User: The target is a bacterial fimbrial protein with this sequence: SLEAVNFSIGIKECPEGINKVSYLLTPNTEIVDGARSVVALDAASSAKGVGLQLLDESANPVALNKTIVFDGYDKAGGDFNIPLKAAYHQTAAVIEPGTANSSVTVVMSYE

The starting binder is this nanobody, numbered sequentially along its chain: EVQLVESGGGLVQAGGSLRLSCVASGIRIKDSEMAWYRQPPGNERDWVATINPDNTYYADSVKGRFTVSRDNAKNTLYLQMNSLEPEDTATYYCWDNDSQIWGQGTLVTVSS

Predicted starting complex, target first:
């Protein structure tokens, strides 16, 4: 992977009594390397030979299309951030520079 | 416990064909997102193809030559490899997204 950029999923005003918070990353583009959590850039992007890799806080690939329990959840409720990282990942022998955008849908589950 | 067992590898001449199999147990492949990877000698493991319930996807280097498919009754994932080239020489692995489990691999050698 190239240099990773931090981002987070913010959760506000989580009520008390929730035992478990989970998230599901559903790519809006094709998966090009599932074991490394790499997805294609969107059709409007002009860059070639790269995809977007989704990582957890420790820089490990975050499984796509799989519900993941957020370990940092405090049962008292309140506000939380799920820290994640994104990085460009080479998918072909030759990279062509350009715009490089993608999107992933986040589905939250509360139990 | 989830297990994946690849087979069908061997020695083939350039231009030839092989069909690899990955027999799964402990999961139902019809609902799964699964993939084929390959590791050329002395190199990292490279993505080859992905299959999920709706779609298939291929690395550029194999597009048009390789086809991933499955037989739900046999719980088996396949990789049909046509027009093989020496650069396709590698140990081929299947992988399951939900379990994050790899098979032990099957060796494909393509001679010129």
């Amino acid at each position: 992977s190239l240099e990773a950029v931090n981002f987070s999923i913010g959760i506000k005003e989580c009520p008390e009594g929730i035992n478990k918070v989970s998230y599901l990353l559903t790519p809006n583009t094709e998966i090009v390397d599932g074991a490394r959590s790499v997805v294609a850039l969107d059709a409007a992007s002009s860059a070639k030979g790269v995809g977007l890799q989704l990582l957890d806080e420790s820089a490990n690939p975050v499984a796509l299309n799989k519900t993941i329990v957020f370990d940092g959840y405090d049962k008292a409720g309140g506000d939380f951030n799920i820290p994640l990282k994104a990085a460009y990942h080479q998918t072909a022998a030759v990279i062509e520079p350009g715009t490089a955008n993608s999107s992933v849908t986040v589905v939250m589950s509360y139990e | 416990e989830v297990q994946l067992v690849e087979s069908g590898g061997g020695l083939v001449q350039a231009g030839g064909s092989l069909r690899l199999s990955c027999v799964a147990s402990g999961i139902r492949i019809k609902d799964s997102e699964m993939a084929w990877y390959r590791q050329p000698p002395g190199n990292e493991r490279d993505w080859v193809a992905t299959i999920n319930p709706d779609n298939t996807y291929y690395a550029d280097s194999v597009k048009g030559r390789f086809t991933v498919s499955r037989d739900n009754a046999k719980n088996t994932l396949y990789l049909q490899m046509n027009s093989l080239e020496p650069e396709d020489t590698a140990t081929y692995y299947c992988w399951d997204n939900d379990s994050q489990i790899w098979g032990q691999g099957t060796l494909v050698t393509v001679s010129s």

Every structure and binding outcome here is a computational prediction, not a measurement.

Does W95S/N97G disrupt the binder's association with the target?

Model: Yes, association is predicted to be severely disrupted. In the starting design's CDR3, Trp95 rests against target Gly34 and Ala35, and Asn97 hydrogen-bonds to the backbone of target Leu64. The variant has no reliable pose. Losing the large ring or the polar side chain could be responsible, but they change together. The starting design remains the template for further mutations.

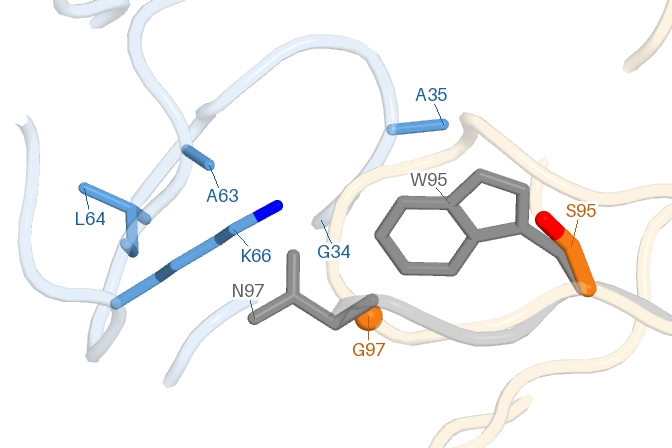
W95S/N97G is overlaid on the template's pose near target Gly34, Ala35 and Leu64, with old side chains gray, new ones orange and target residues blue. Dashes in these pictures mark polar contacts in a single prediction; a bond that most other predictions lack is treated as absent in the text.

User: Is the Y57L variant an improvement over the template for binding the target?

Model: Yes, a predicted improvement. In CDR2, Tyr57 lies against target Glu30, whereas Leu57 reaches target Val32, a natural hydrophobic partner. Binder Thr50 also gains a hydrogen bond to the Val32 backbone, so the smaller side chain may let this region settle closer. Y57L joins the template.

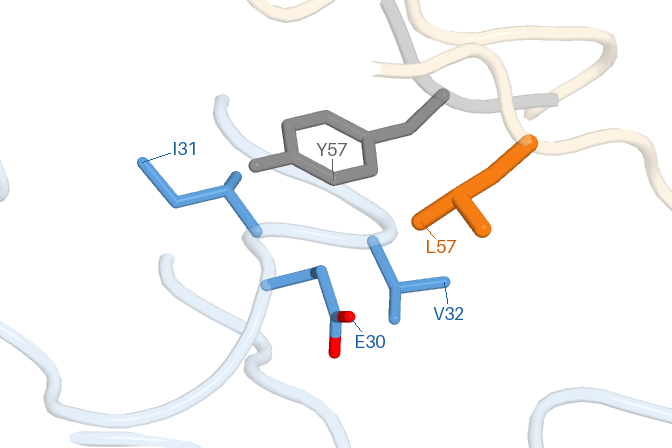
Y57L is shown beside target Glu30, Ile31 and Val32.

User: After T50I/N97D, how well does this binder bind?

Model: Probably far less well than before, with no dependable pose predicted. Isoleucine lacks the hydroxyl that Thr50 in CDR2 can offer the backbone of target Val32. Aspartate adds a charge and cannot donate a side-chain hydrogen bond as Asn97 can near target Leu64. Either could hurt, and neither is kept.

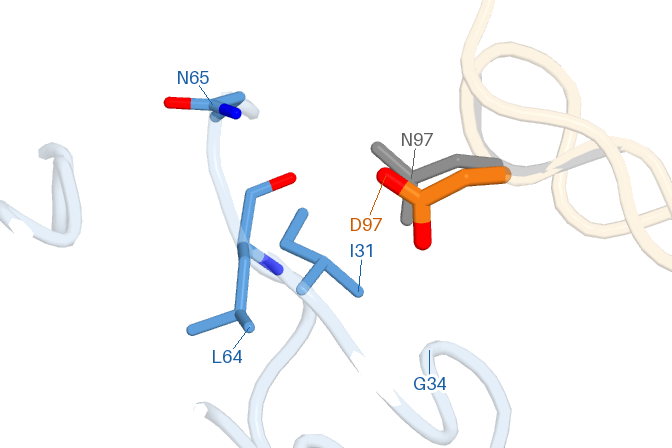
N97D is overlaid on the template's pose near target Leu64 and Asn65.

User: Does N55H/W95I disrupt association with the target?

Model: Yes, the prediction is a severe disruption, with no settled pose. Asn55 in CDR2 only grazes target Glu30, while Trp95 covers target Gly34 and Ala35. That makes the lost ring the likelier cause, although the histidine may contribute. The template stands.

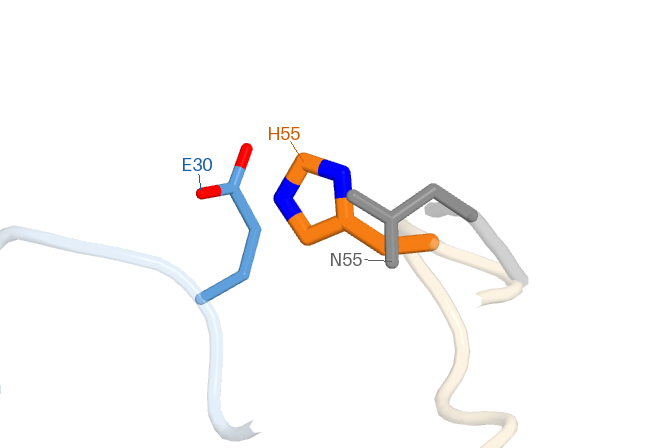
N55H is overlaid on the template's pose beside target Glu30.

User: Is N97Y an improvement over the template?

Model: No, it's a predicted step backward. Tyr97 retains the hydrogen bond to the target's Leu64 backbone and adds packing against Gly34 and Leu64, while binder Asp60 gains contact with target Ala92. However, binder Glu33 loses its hydrogen bond to target Asn65, and binder Gln100 leaves target Lys66. The bulky ring may be accommodated at its neighbors' expense, so Asn97 stays.

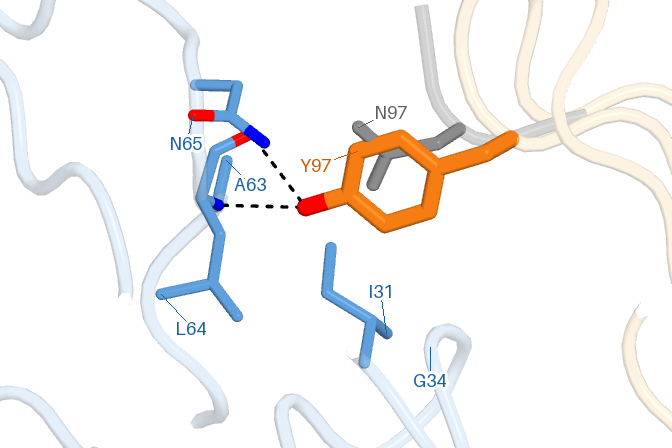
N97Y is shown with target Gly34, Leu64 and Asn65.

User: After T50F, how well does the binder bind?

Model: Probably less well than before. Phe50 packs against target Ile31, and binder Glu33 gains packing against target Asn65, but the hydrogen bond from position 50 to the target's Val32 backbone is gone. A small polar side chain seems to suit this spot better than a large hydrophobic one. Thr50 stays.

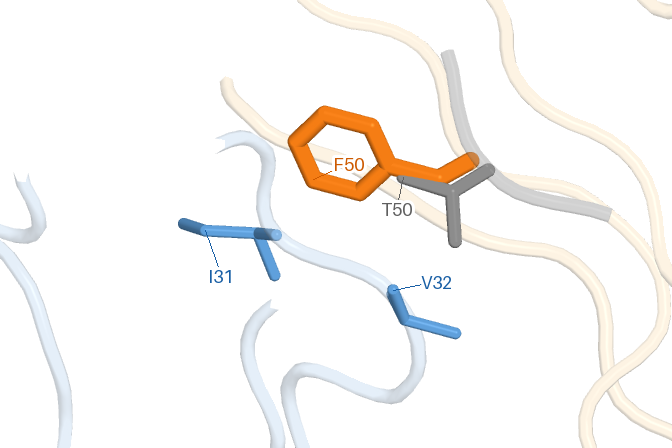
T50F is shown beside target Ile31 and Val32.

User: Does E33D/W95T disrupt association?

Model: Yes, association is expected to suffer badly, and no trustworthy pose emerges. Glu33 in CDR1 touches target Ile31 and hydrogen-bonds to target Asn65, which the shorter aspartate may struggle to reach. Threonine cannot span target Gly34 and Ala35 as Trp95 does. Once again a small residue at 95 accompanies a large loss, though always with a second mutation. Both are dropped.

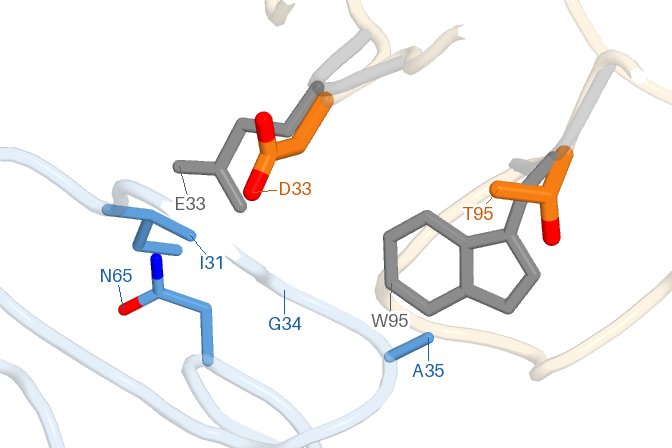
E33D/W95T is overlaid on the template's pose near target Ile31, Gly34, Ala35 and Asn65.

User: Is D98E an improvement over the template?

Model: No, it's predicted to be on par. Both Asp98 and Glu98 in CDR3 hydrogen-bond to target Lys66 through their own backbone, which plausibly explains why a longer side chain makes little difference. The template keeps Asp98.

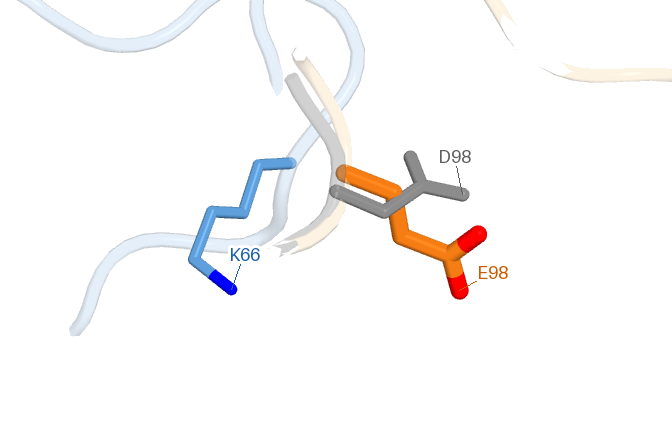
D98E is shown beside target Lys66.

User: After N52Y/N55R, how well does the binder bind?

Model: Probably far less well than before. In CDR2, Asn52 brushes target Glu30 and Ile31, and Asn55 brushes Glu30. Tyr52 now hydrogen-bonds to the Ile31 backbone, and Arg55 packs against Glu30 and forms a salt bridge with it, while binder Leu57 loses target Val32. These mostly favorable contacts don't explain so large a drop. Two bigger side chains may crowd the loop, and neither is kept.

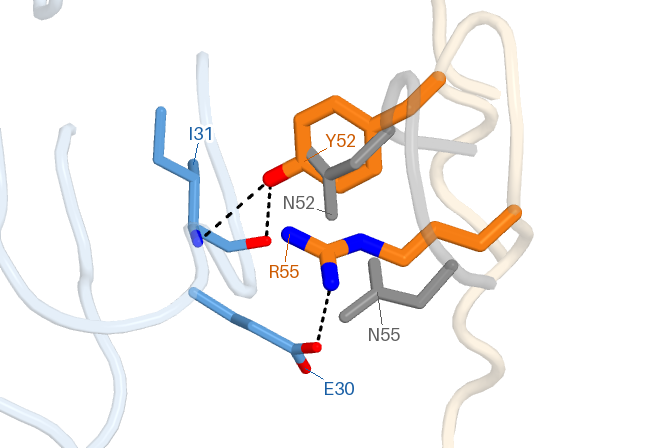
N52Y/N55R is shown with target Glu30 and Ile31.

User: Does W95F disrupt association?

Model: Yes, association is predicted to weaken. Phe95 still meets target Ala35 but no longer covers Gly34, and binder Asp98 and Gln100 both lose their contacts with target Lys66. Glycine has no side chain, so it leaves backbone exposed for a broad ring to lie on. This single mutation suggests that tryptophan's full size matters, perhaps also for positioning CDR3. Trp95 stays.

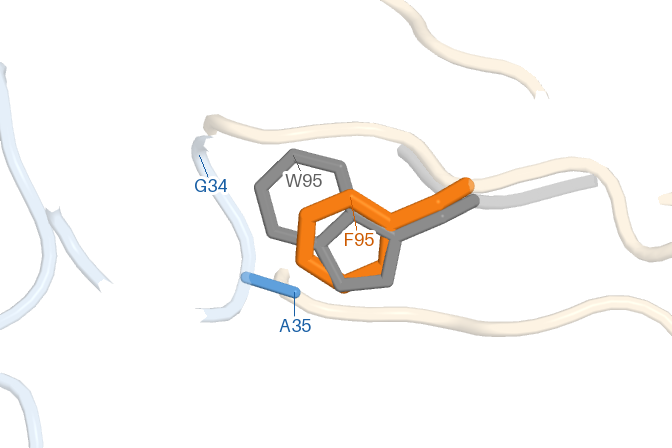
W95F is shown against target Gly34 and Ala35.

User: Is N52S/N97I an improvement over the template?

Model: No, it's a large predicted step backward, and the binder cannot be placed with confidence. Serine shortens a side chain that only skims target Glu30 and Ile31. Isoleucine puts a branched, nonpolar group where Asn97 hydrogen-bonds to the backbone of target Leu64. The latter looks more damaging, but the effects cannot be separated. The template is unchanged.

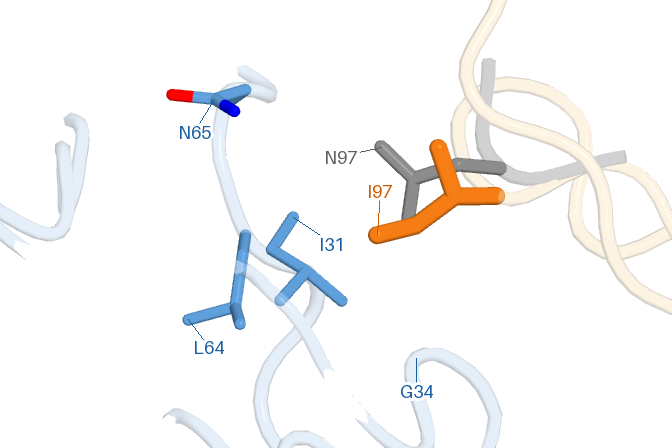
N97I is overlaid on the template's pose near target Gly34, Leu64 and Asn65.

User: After E33Y, how well does the binder bind?

Model: Probably better than before. Glu33 touches target Ile31 and hydrogen-bonds to target Asn65, while Tyr33 keeps the Ile31 contact without that bond. An aromatic ring is likely a better partner for isoleucine, and removing a negative charge may help near a loop carrying target Glu30 and Asp33. The template now holds Y57L and E33Y.

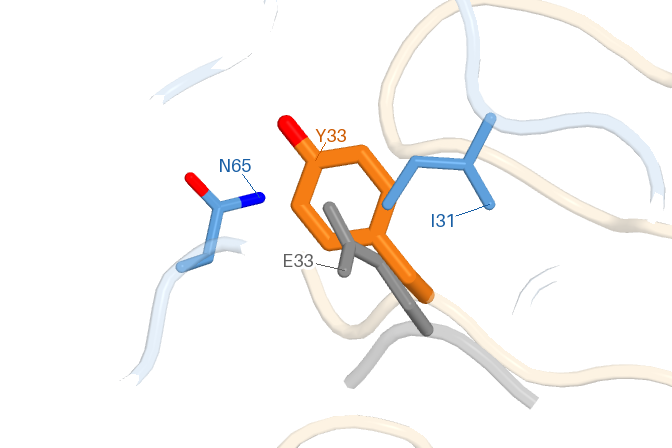
E33Y is shown with target Ile31 and Asn65.

User: Does N52T/L57Y disrupt association?

Model: Yes, a severe disruption is predicted. In this template, Asn52 hydrogen-bonds to the backbone of target Ile31, and Leu57 touches target Glu30 and Val32. Thr52 instead bonds to and packs against Glu30, and Tyr57 touches only Glu30. Binder Asp54 also ends up near Glu30, where the like charges may repel. The reversal at 57 undoes an earlier gain, but its share of this loss is unknown. Neither mutation is kept.

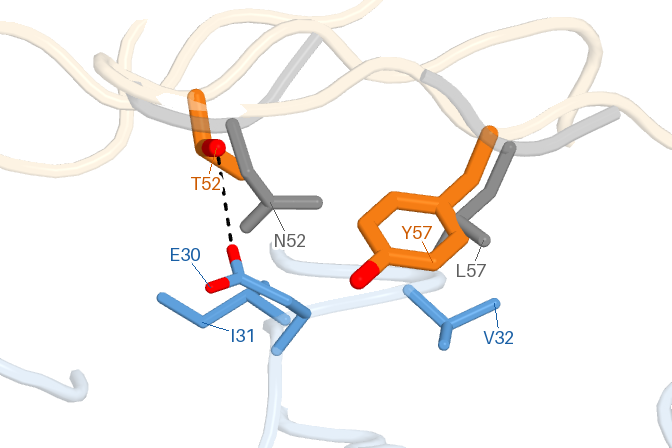
N52T/L57Y is shown beside target Glu30, Ile31 and Val32.

User: Is N55K/Y58V an improvement over the template?

Model: Yes, it's predicted to be an improvement. Asn55 now rests against target Glu30, and Lys55 keeps that packing while adding a salt bridge, although binder Leu57 loses target Val32. Position 58 in CDR2 has no consistent target contact as either tyrosine or valine. Charge pairing is a plausible reason, but Y58V could act indirectly, and Arg55 makes the same bridge in a design that fares badly. Both mutations join the template.

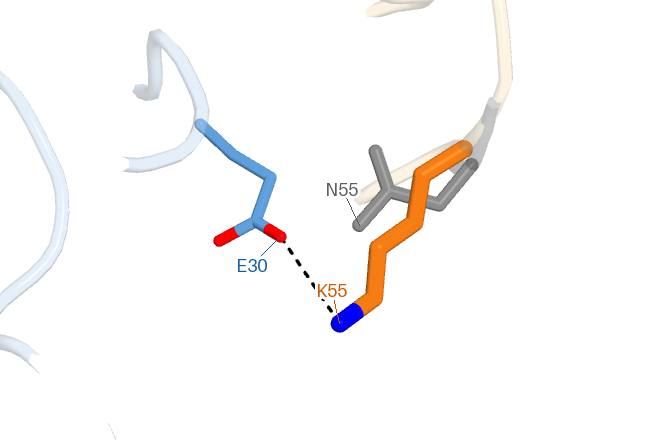
N55K is shown beside target Glu30.

User: After I29F, how well does the binder bind?

Model: Probably about as well as before. Neither Ile29 nor Phe29 in CDR1 keeps up contact with the target, so the ring apparently has nothing to gain there. Ile29 stays.

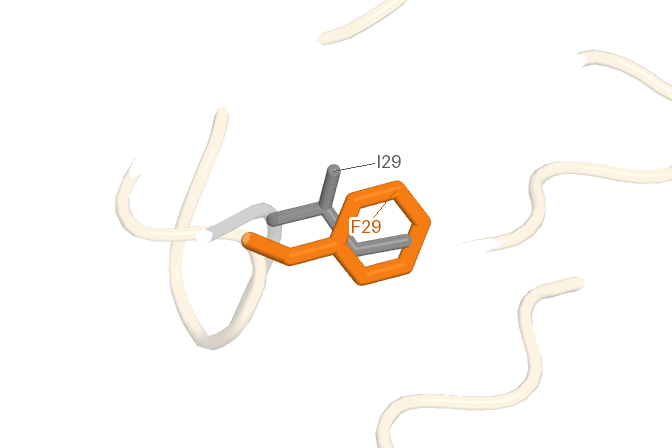
I29F is shown, with no target residue close enough to draw.

User: Does R28H/S32G disrupt association?

Model: No, association is predicted to be essentially unaffected. These CDR1 positions make no lasting target contact before or after, which likely explains the tolerance. The template keeps Arg28 and Ser32.

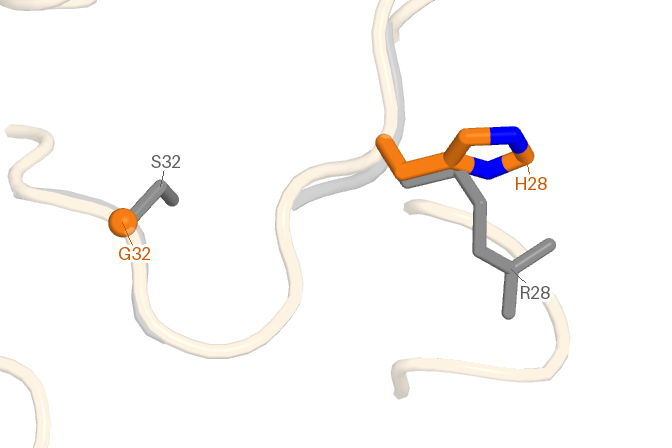
R28H/S32G is shown, with no target residue near enough to include.

User: Is S99G an improvement over the template?

Model: No, it's computed to be on par. Although it sits in CDR3 between two residues that touch target Lys66, position 99 has no stable contact as serine or glycine. Ser99 stays.

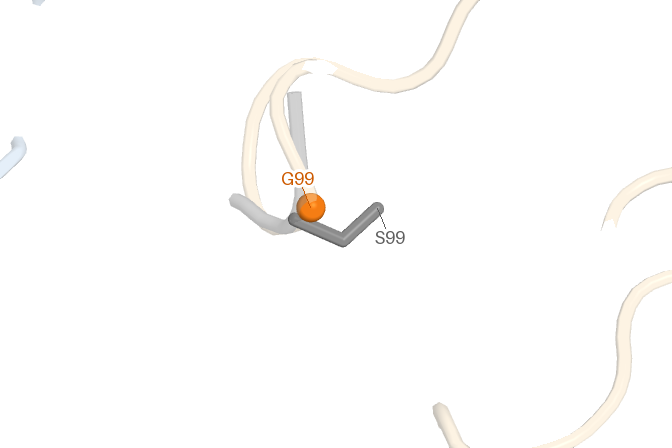
S99G is shown, with no target residue within drawing range.

User: After K55Y, how well does the binder bind?

Model: Probably far less well than before, and the predicted pose is no longer reliable. Tyrosine cannot reproduce the salt bridge from Lys55 to target Glu30. Since earlier templates adopt a pose with neutral Asn55, lost charge is unlikely to be the whole story, and the rigid ring may also fit poorly. Lys55 stays.

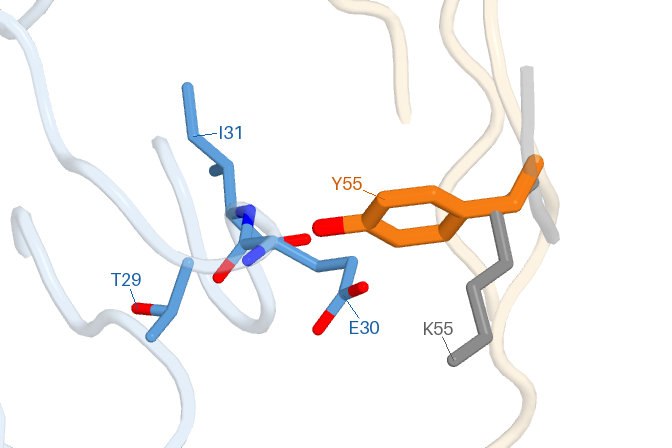
K55Y is overlaid on the template's pose near target Thr29, Glu30 and Ile31.

User: Does N52V/L57S disrupt association?

Model: Yes, association is predicted to be strongly disrupted. Asn52 packs against target Glu30 and Ile31 and bonds to the Ile31 backbone, whereas Val52 makes no sustained contact. Leu57 packs against Glu30, but Ser57 only grazes Glu30 and Ile31. Binder Thr50, Asp60 and Gln100 also lose their contacts with target Val32, Ala92 and Lys66, respectively. Together the mutations seem to loosen the interface well beyond CDR2, and neither is kept.

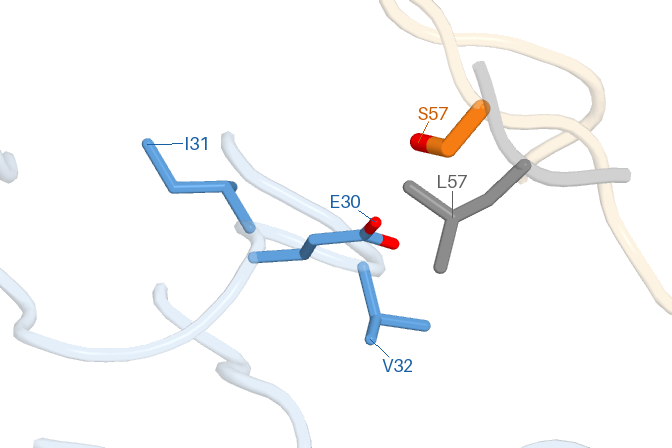
L57S is shown beside target Glu30, Ile31 and Val32.

User: Which design is best overall?

Model: The template carrying E33Y/N55K/Y57L/Y58V, which has a confidently modelled interface and is predicted to bind far better than the start.

Its sequence is: EVQLVESGGGLVQAGGSLRLSCVASGIRIKDSYMAWYRQPPGNERDWVATINPDKTLVADSVKGRFTVSRDNAKNTLYLQMNSLEPEDTATYYCWDNDSQIWGQGTLVTVSS

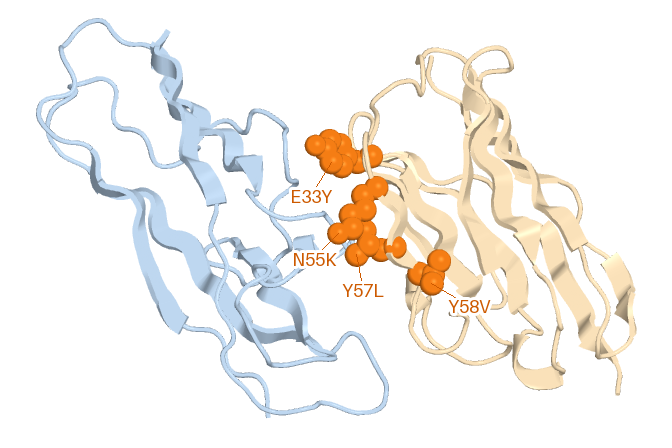
The whole final complex is shown with the target pale blue, the binder pale orange and side chains that differ from the start as orange spheres.

User: What does this target want from a binder?

Model: The predictions favor a binder that follows the target loop from Glu30 to Arg36, often bonding to its backbone, while CDR3 reaches Leu64 and Lys66. The framework carries much of this: Tyr37 engages target Asp33 through Ala35, Trp47 meets Val32 and Asp33, the Arg45 backbone bonds to Arg36, Trp102 touches Ala35, and Asp60 touches Ala92. These binder positions are never mutated, so their preferences are untested.

In CDR3, the predictions favor a broad tryptophan at 95 over target Gly34 and Ala35, and a compact asparagine at 97 for the Leu64 backbone. In CDR1, they favor tyrosine at 33, which in the final design lies against target Ile31 and Asn65. In CDR2, they favor small polar Thr50 for the target's Val32 backbone, leucine over tyrosine at 57, and flexible, positive Lys55 opposite Glu30. Asn52 also looks worth keeping for the Ile31 backbone, although it is only ever changed in pairs, and the contribution of Val58 is unresolved.

They argue against shrinking Trp95, placing aromatic rings at 50, 55 or 97, and possibly bringing acidic residues close to target Glu30. The mutations tried at 28, 29, 32, 98 and 99 make little predicted difference. An added contact is no guarantee of better predicted binding, particularly when neighboring contacts are lost.